A binder for this site on a bacterial DUF2274 domain-containing protein has to satisfy several kinds of chemistry at once. Nonpolar and aromatic side chains lie among charges of both signs and a loop with exposed backbone. Covering the nonpolar groups means displacing water, yet any polar group buried along with them needs a new partner.

The target sequence is MDVDETRPGEFRVTVSEGKSRSTHTVTVDPAYARRLGGDAVDAAALVRRSFEFLLEREPKESILGTFALPVIGRYFPEYEREIARRLGG

The starting design, a 90-residue minibinder, is QEEEEEEEEEEEEFLRWLEEKVDLFGRKMELMMLMFFDELRRMRNNGGSEDEIERNVEDYYEQLEKQAKVFLRVITKEFRRRRRRRRRRQ

A model of the two together, with the target as the first chain:
């Protein structure tokens, strides 16, 4: 999985599984990132951890193509708690 | 008797799993629709052309189709996996 910041607060995530590849555009509000991971949070790391969380629960093809990071919590209610725990650990 | 009870338990487990997947799919569809309407509203407020609006509608249809196909593939794969498991026991 590759996570590239294409411009400030916008990330391109590429997920590869064998010959299959999916590409996603994710936006991250800095204030949101700080709420989850603290003042020193690395937004790219947050995005990577978030996709690890998603891929544990659904195939890459089910992940939305373009979304703001908080959207994940709208359909996986445990997301914010789990990601904060993973960033702190 | 024992075989029949085991099949009933597996069927109930599948139905619970299915309900969970249908619920998740429904929440995704609702969220996609809300995001679509928000984008249309933004385009209207910023003077978006009819071509831009049509493209946005087409993108939305493509994403709906993709999500529906993936959902059906997940359900079908699990159904086939459970059917294969039952055949091995018989």
């Amino acid at each position: 999985m590759d996570v590239d910041e294409t411009r400030p607060g916008e990330f391109r995530v590429t997920v590869s599984e064998g010959k299959s590849r999916s590409t996603h555009t994710v936006t991250v509000d800095p204030a949101y990132a700080r709420r989850l991971g603290g003042d020193a949070v690395d937004a790219a790391a947050l995005v990577r951890r978030s996709f690890e969380f998603l891929l544990e629960r659904e195939p890459k093809e089910s992940i939305l193509g373009t979304f703001a990071l908080p959207v994940i919590g709208r359909y996986f209610p445990e997301y914010e708690r789990e990601i904060a725990r993973r960033l702190g650990g | 008797q024992e075989e029949e009870e085991e099949e009933e338990e597996e069927e109930e487990e599948f139905l619970r799993w299915l309900e969970e997947k249908v619920d998740l799919f429904g929440r995704k569809m609702e969220l996609m629709m809300l995001m679509f309407f928000d984008e249309l509203r933004r385009m209207r407020n910023n003077g978006g052309s009819e071509d831009e609006i049509e493209r946005n509608v087409e993108d939305y249809y493509e994403q709906l189709e993709k999500q529906a196909k993936v959902f059906l593939r997940v359900i079908t794969k699990e159904f086939r996996r459970r059917r294969r498991r039952r055949r091995r026991r018989q």

All structures and binding changes described here are computed, and none has been measured.

The binder presents two helices. On the first, L24 lies against the target's Y75 and F76, R27 hydrogen-bonds to the backbone of Y75, L31 covers target V71, R74 and Y75, and M32 meets target L64. Binder K28 forms a salt bridge with the target's E58, hydrogen-bonds to its S62 backbone and rests on its Y75. On the second helix, K66, Q67, V70 and V74 line the target's P59, E61 and S62. Each candidate is made by mutating the best design so far, initially this one, and is compared with it.

Introducing K66->R is predicted to leave binding to the target intact. The lysine, on the second helix, rests against the target's E61, whereas the arginine only grazes it. Both are positive and neither forms a salt bridge, so little seems to be at stake. The starting design stays.

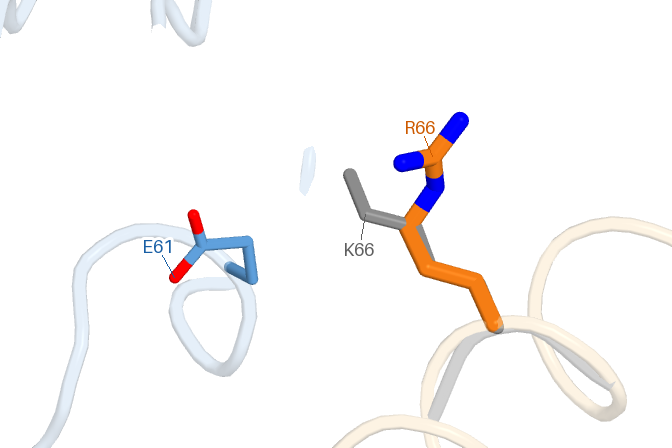
K66->R beside target E61, with the old side chain in gray, the new one in orange and the target's residues in blue. The close-ups each come from a single predicted structure, whose polar contacts are dashed; the text goes by what most predictions agree on, which may be fewer bonds.

If V74->G is introduced into the binder, binding is expected to weaken. This second-helix valine sits against the ring of the target's P59, and glycine has no side chain to keep the contact. The loss of that nonpolar patch is a likely cause, perhaps compounded by glycine's tendency to loosen a helix. Valine is retained.

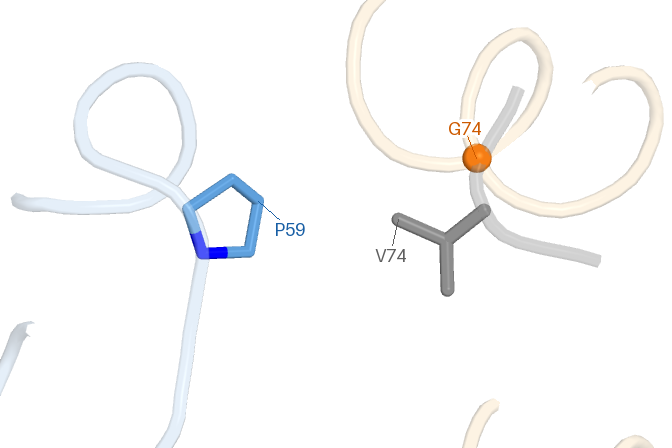
V74->G shown with target P59.

The predicted outcome for K21->R, with the best design so far as the point of comparison, is a wash. Either side chain, projecting from the first helix, just brushes the target's R57. Exchanging one positive group for another at this distance apparently matters little, and the mutation is not kept.

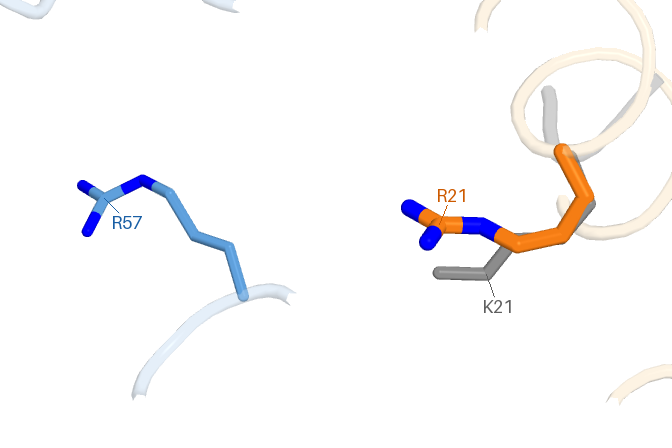
K21->R shown with target R57.

Relative to the best design so far, K28->N, V70->S and R73->Y together greatly weaken the modelled association. The complex has no reliable arrangement from which to read new contacts. Asparagine lacks the charge and reach that let binder K28 pair with target E58, serine offers less surface than V70 to target E61 and S62, and binder R73 was only marginally engaged. The blame cannot be divided, and all three are discarded.

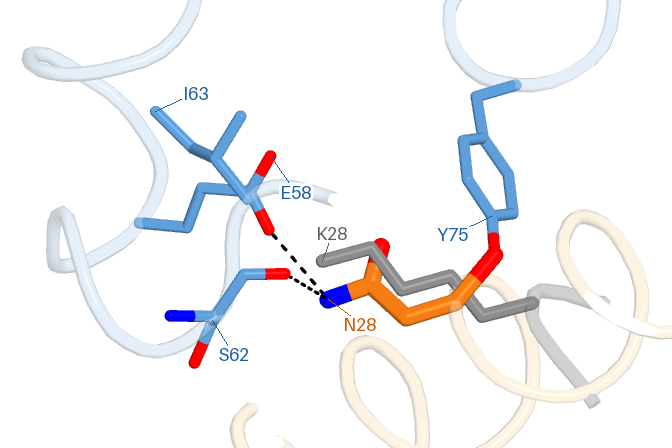
K28->N among target E58, S62, I63 and Y75.

The candidate carrying R27->K, K28->L and Q63->L loses much of its predicted binding strength. Its placement on the target is uncertain. Leucine cannot reproduce the polar bonds of binder K28 to target E58 and S62, while lysine may not hold the target's Y75 backbone as R27 does. Binder Q63 had only skimmed target G65. The lost polar bonds are a plausible cause, and the candidate is set aside.

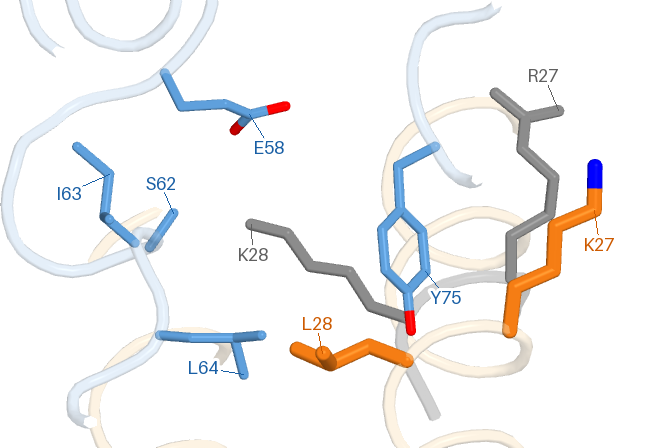
K28->L and R27->K with target E58, S62, I63, L64 and Y75.

Introducing L24->F, L31->M and Q67->N is expected to lower binding. The first two mutations reshape the binder's contacts around target Y75, and the third shortens a side chain that hydrogen-bonds to the backbone of target E61 and S62. Each preserves the general chemical class, so shape and reach may be at fault, but the complex is too uncertain to show where. None is adopted.

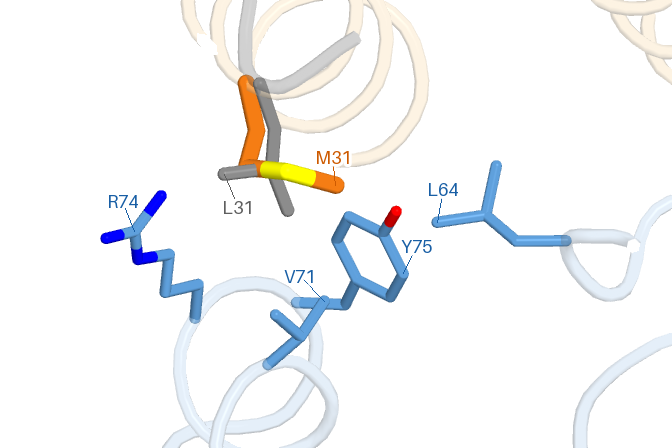
L31->M with target L64, V71, R74 and Y75.

If R27->S, K28->I and L31->F enter the binder together, predicted binding falls sharply. No dependable binding geometry emerges. Serine is probably too short to reach the target's Y75 backbone, isoleucine cannot pair with its E58, and phenylalanine puts a rigid ring where leucine met its V71, R74 and Y75. Any of these could contribute, and the starting design stands.

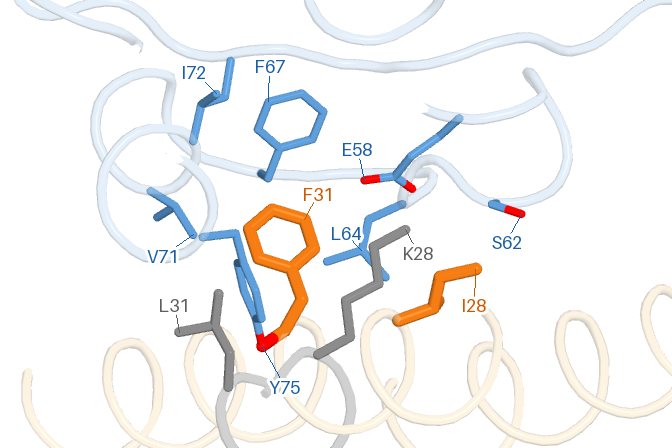
L31->F and K28->I with target E58, S62, L64, F67, V71, I72 and Y75.

For R73->E, the computed outcome is essentially no change. The arginine on the second helix makes only glancing contact with the target's E61, and the glutamate makes no lasting contact. Tolerance of a full charge reversal suggests that this position lies outside the working interface. The mutation is not carried forward.

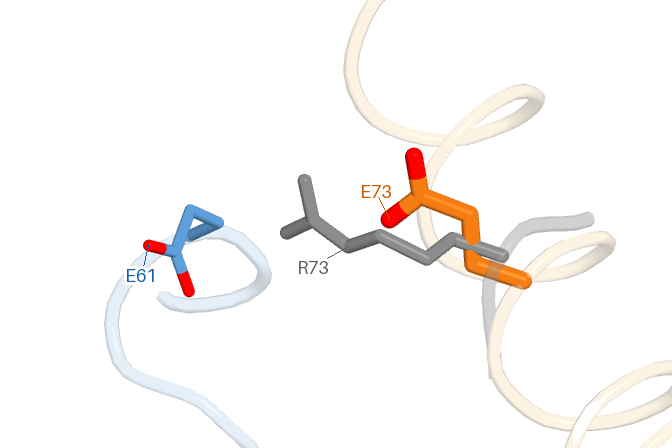
R73->E shown with target E61.

Relative to the best design so far, F37->D does not appreciably alter the predicted association. Neither residue at this first-helix position engages the target, which probably explains why so drastic a chemical change goes unnoticed. Phenylalanine remains.

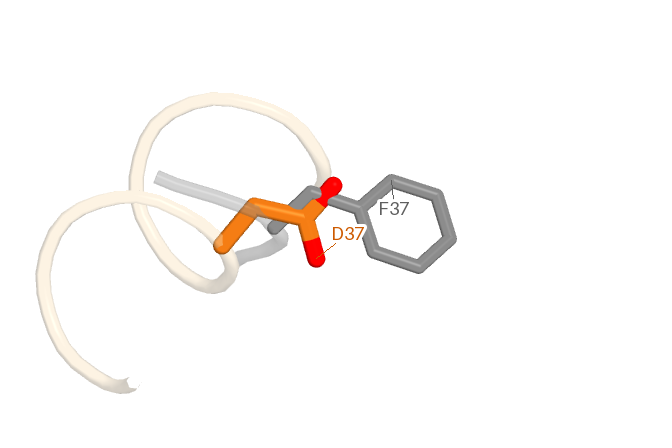
F37->D, with no target residue close enough to be drawn.

The interaction made by the L24->R candidate loses strength in the prediction. Leucine touches both Y75 and F76 of the target, while arginine keeps only F76. On the other helix, binder V74 also comes away from target P59. A long, charged side chain may fit this aromatic patch poorly enough to disturb the binder's seating, and it is rejected.

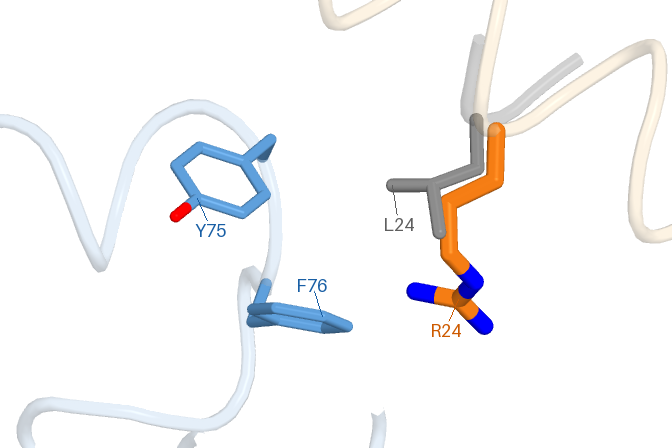
L24->R beside target Y75 and F76.

Introducing L24->I, K66->N and V70->R is predicted to lower binding severely. The candidate cannot be placed on the target with confidence. Isoleucine alters the branching next to target Y75 and F76, asparagine shortens the reach toward target E61, and arginine puts a long, charged group where valine lay against target E61 and S62. Crowding there is conceivable but unproven, and the set is dropped.

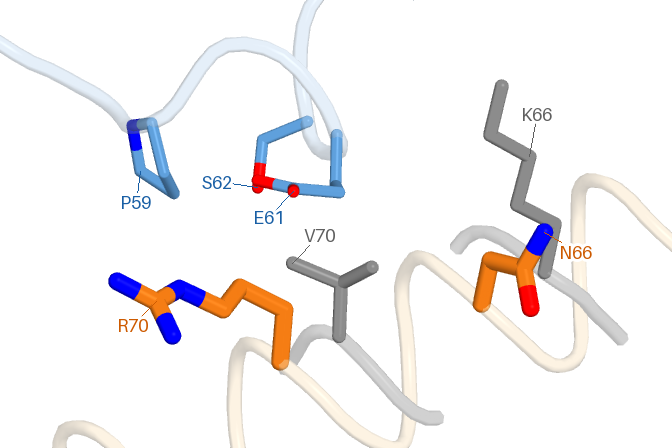
V70->R and K66->N with target P59, E61 and S62.

If L24->T, L34->D and Q63->E are introduced, binding is expected to improve greatly. Binder L34 scarcely reached the target's R74, but aspartate forms a salt bridge with it. Binder E63 settles against target L64, where glutamine had only skimmed G65. The smaller T24 keeps target F76 while releasing Y75, and binder R27 gains contact with target P77. The new charge pair is an attractive explanation, although no mutation is tested alone. This candidate becomes the best design so far, with all three carried forward.

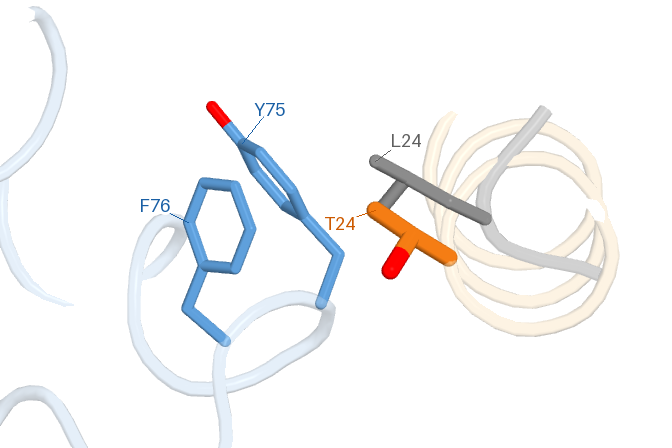
L24->T beside target Y75 and F76.

The predicted outcome for L31->R, M35->S and E63->L, against this new reference, is a large loss. The binder adopts a different pose. Its R31 leaves target V71 and R74 to lie on Y75 and P77, hydrogen-bonding to the Y75 backbone. Binder S35 meets target R74 where methionine met V71, and binder L63 meets V71 where glutamate met L64. The new contacts apparently fail to compensate for the original fit, and the candidate is discarded.

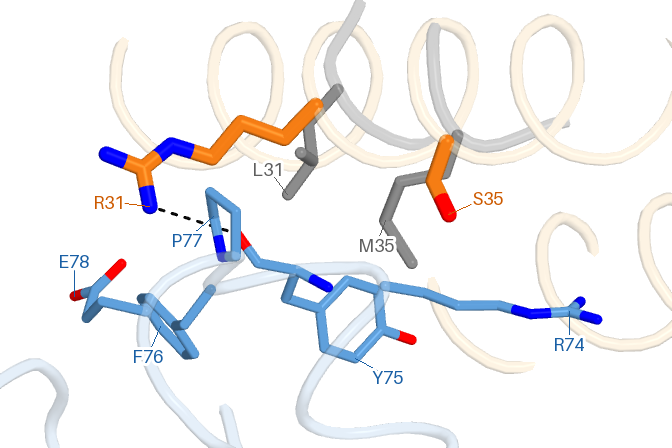
L31->R and M35->S with target R74, Y75, F76, P77 and E78, the old binder laid onto the new pose.

Relative to the best design so far, K28->R markedly weakens the computed association. Arginine preserves the salt bridge to target E58, the hydrogen bond to the S62 backbone and the contact with Y75, and it adds L64. Binder R27 loses target P77, but the contacts do not explain so large a drop. The broader guanidinium group may fit less comfortably than lysine's compact tip. Lysine stays.

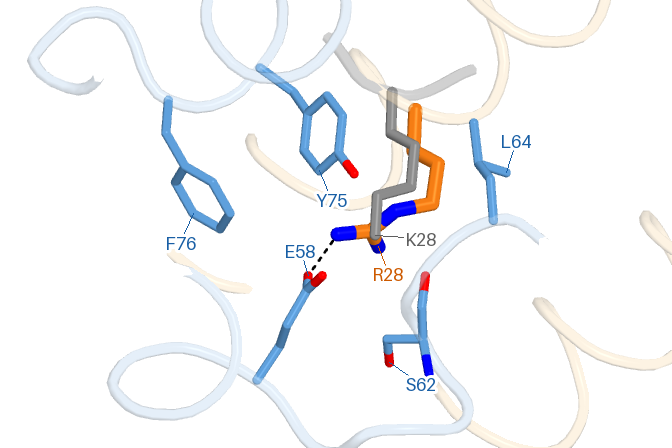
K28->R among target E58, S62, L64, Y75 and F76.

The candidate combining K28->R, E63->L and Q67->P binds far more weakly in the prediction. Its position on the target is unresolved. K28->R is already costly alone, so the other mutations cannot be judged separately. Leucine replaces the glutamate that rested on target L64, and proline both removes the hydrogen bond to target S62 and risks kinking the second helix. None is kept.

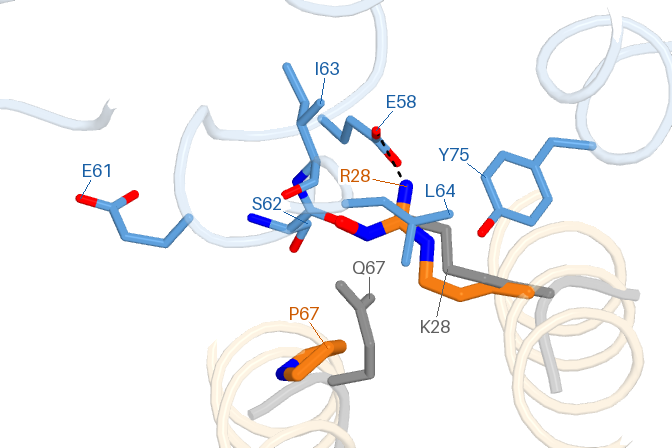
K28->R and Q67->P with target E58, E61, S62, I63, L64 and Y75.

Introducing R27->M, D34->N and M35->G is expected to lower binding substantially. Methionine still lies on target Y75 but gives up arginine's backbone hydrogen bond and its contact with P77. Neutral asparagine loses the salt bridge to target R74, and glycine abandons target V71. Elsewhere, binder T24 trades target F76 for Y75, binder E63 trades contact with target L64 for a hydrogen bond to G65, and binder Q67 gains one to target E61. These adjustments seem unable to offset the combined losses on the first helix, and the set is rejected.

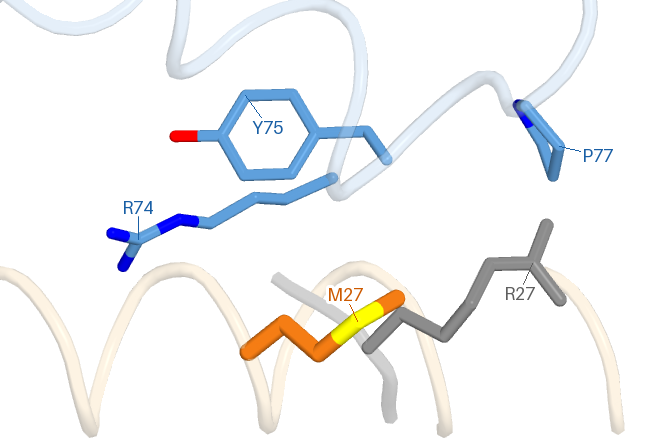
R27->M with target R74, Y75 and P77.

If L31->A is introduced, predicted binding improves. Of the target's V71, R74 and Y75, all touched by leucine, alanine keeps only R74. However, binder T24 now reaches target Y75, binder K28 reaches target L64, and binder E63 hydrogen-bonds to the backbone of target G65, while R27 lets go of target P77. A small, helix-favoring residue may let the surfaces settle together, a reading consistent with the losses in candidates carrying methionine, phenylalanine or arginine here. This becomes the best design so far.

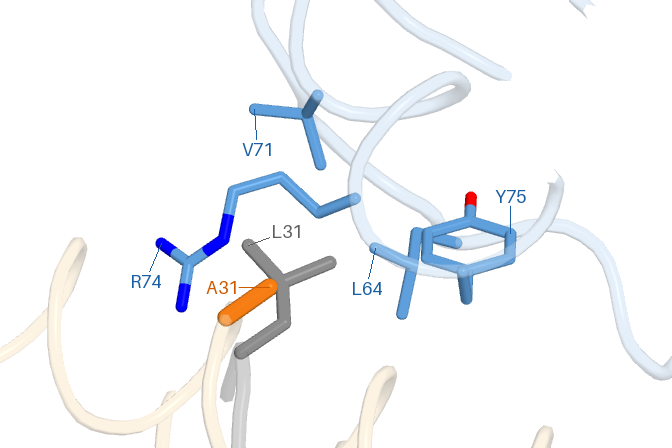
L31->A with target L64, V71, R74 and Y75.

The modelled outcome for Y61->K, K66->R and Q67->L is about even with that design. Binder position 61 stays clear of the target. Binder R66 hydrogen-bonds to the backbone of target E61 and I63, which lysine only grazed. Binder L67 still touches target S62 but loses glutamine's hydrogen bond to it, and both L67 and binder E63 are out of contact with target L64. Gains and losses along the loop may cancel, and the mutations are not adopted.

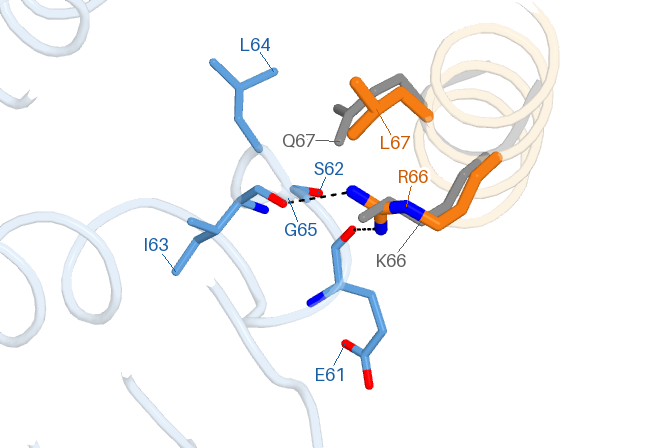
Q67->L and K66->R with target E61, S62, I63, L64 and G65.

The best design overall carries L24->T, L31->A, L34->D and Q63->E. It has a confidently modelled interface and is predicted to bind far better than the starting design.

Its sequence is QEEEEEEEEEEEEFLRWLEEKVDTFGRKMEAMMDMFFDELRRMRNNGGSEDEIERNVEDYYEELEKQAKVFLRVITKEFRRRRRRRRRRQ

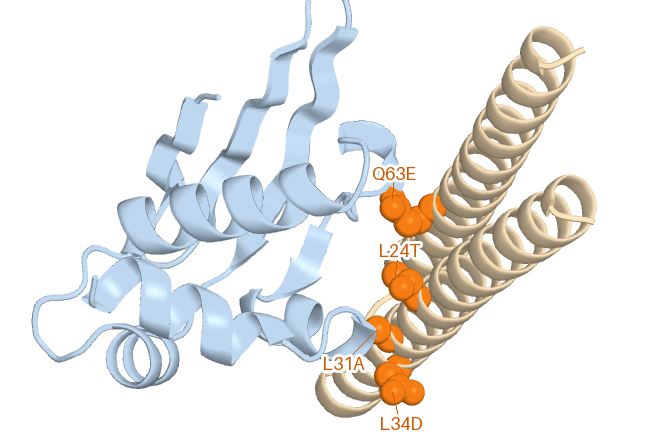
The whole final complex, with the target in pale blue, the binder in pale orange and the side chains that differ from the start as orange spheres.

On the binder's first helix, the predictions favor two well-placed charges with small residues nearby. Lysine at 28 pairs with target E58, bonds to the S62 backbone and lies along L64 and Y75, and even arginine is a poor substitute. Aspartate at 34 pairs with target R74, with alanine at 31 resting on the same residue. Threonine at 24 suits the target's Y75 and F76, while binder R27 lies along its R74 and Y75. The binder's M32 and M35 supply nonpolar cover for target L64, F67 and V71.

On the second helix, the predictions favor valine at 74 against target P59, and the best design keeps valine at 70 against target E61 and S62. Binder E63 and Q67 offer hydrogen bonds to the backbone of target G65 and S62, although Q67 can give way to leucine in a candidate that also has R66. Support for T24, D34 and E63 comes from their joint introduction.

The predictions argue against replacing binder K28, placing arginine at 24 or glycine at 74, and, less directly, against bulk at 31 or stripping positions 27, 34 and 35 of their contacts together. The substitutions tried singly at binder positions 21, 37, 66 and 73 make little difference. Overall, this site appears to reward matched charges and a close fit more than added nonpolar bulk.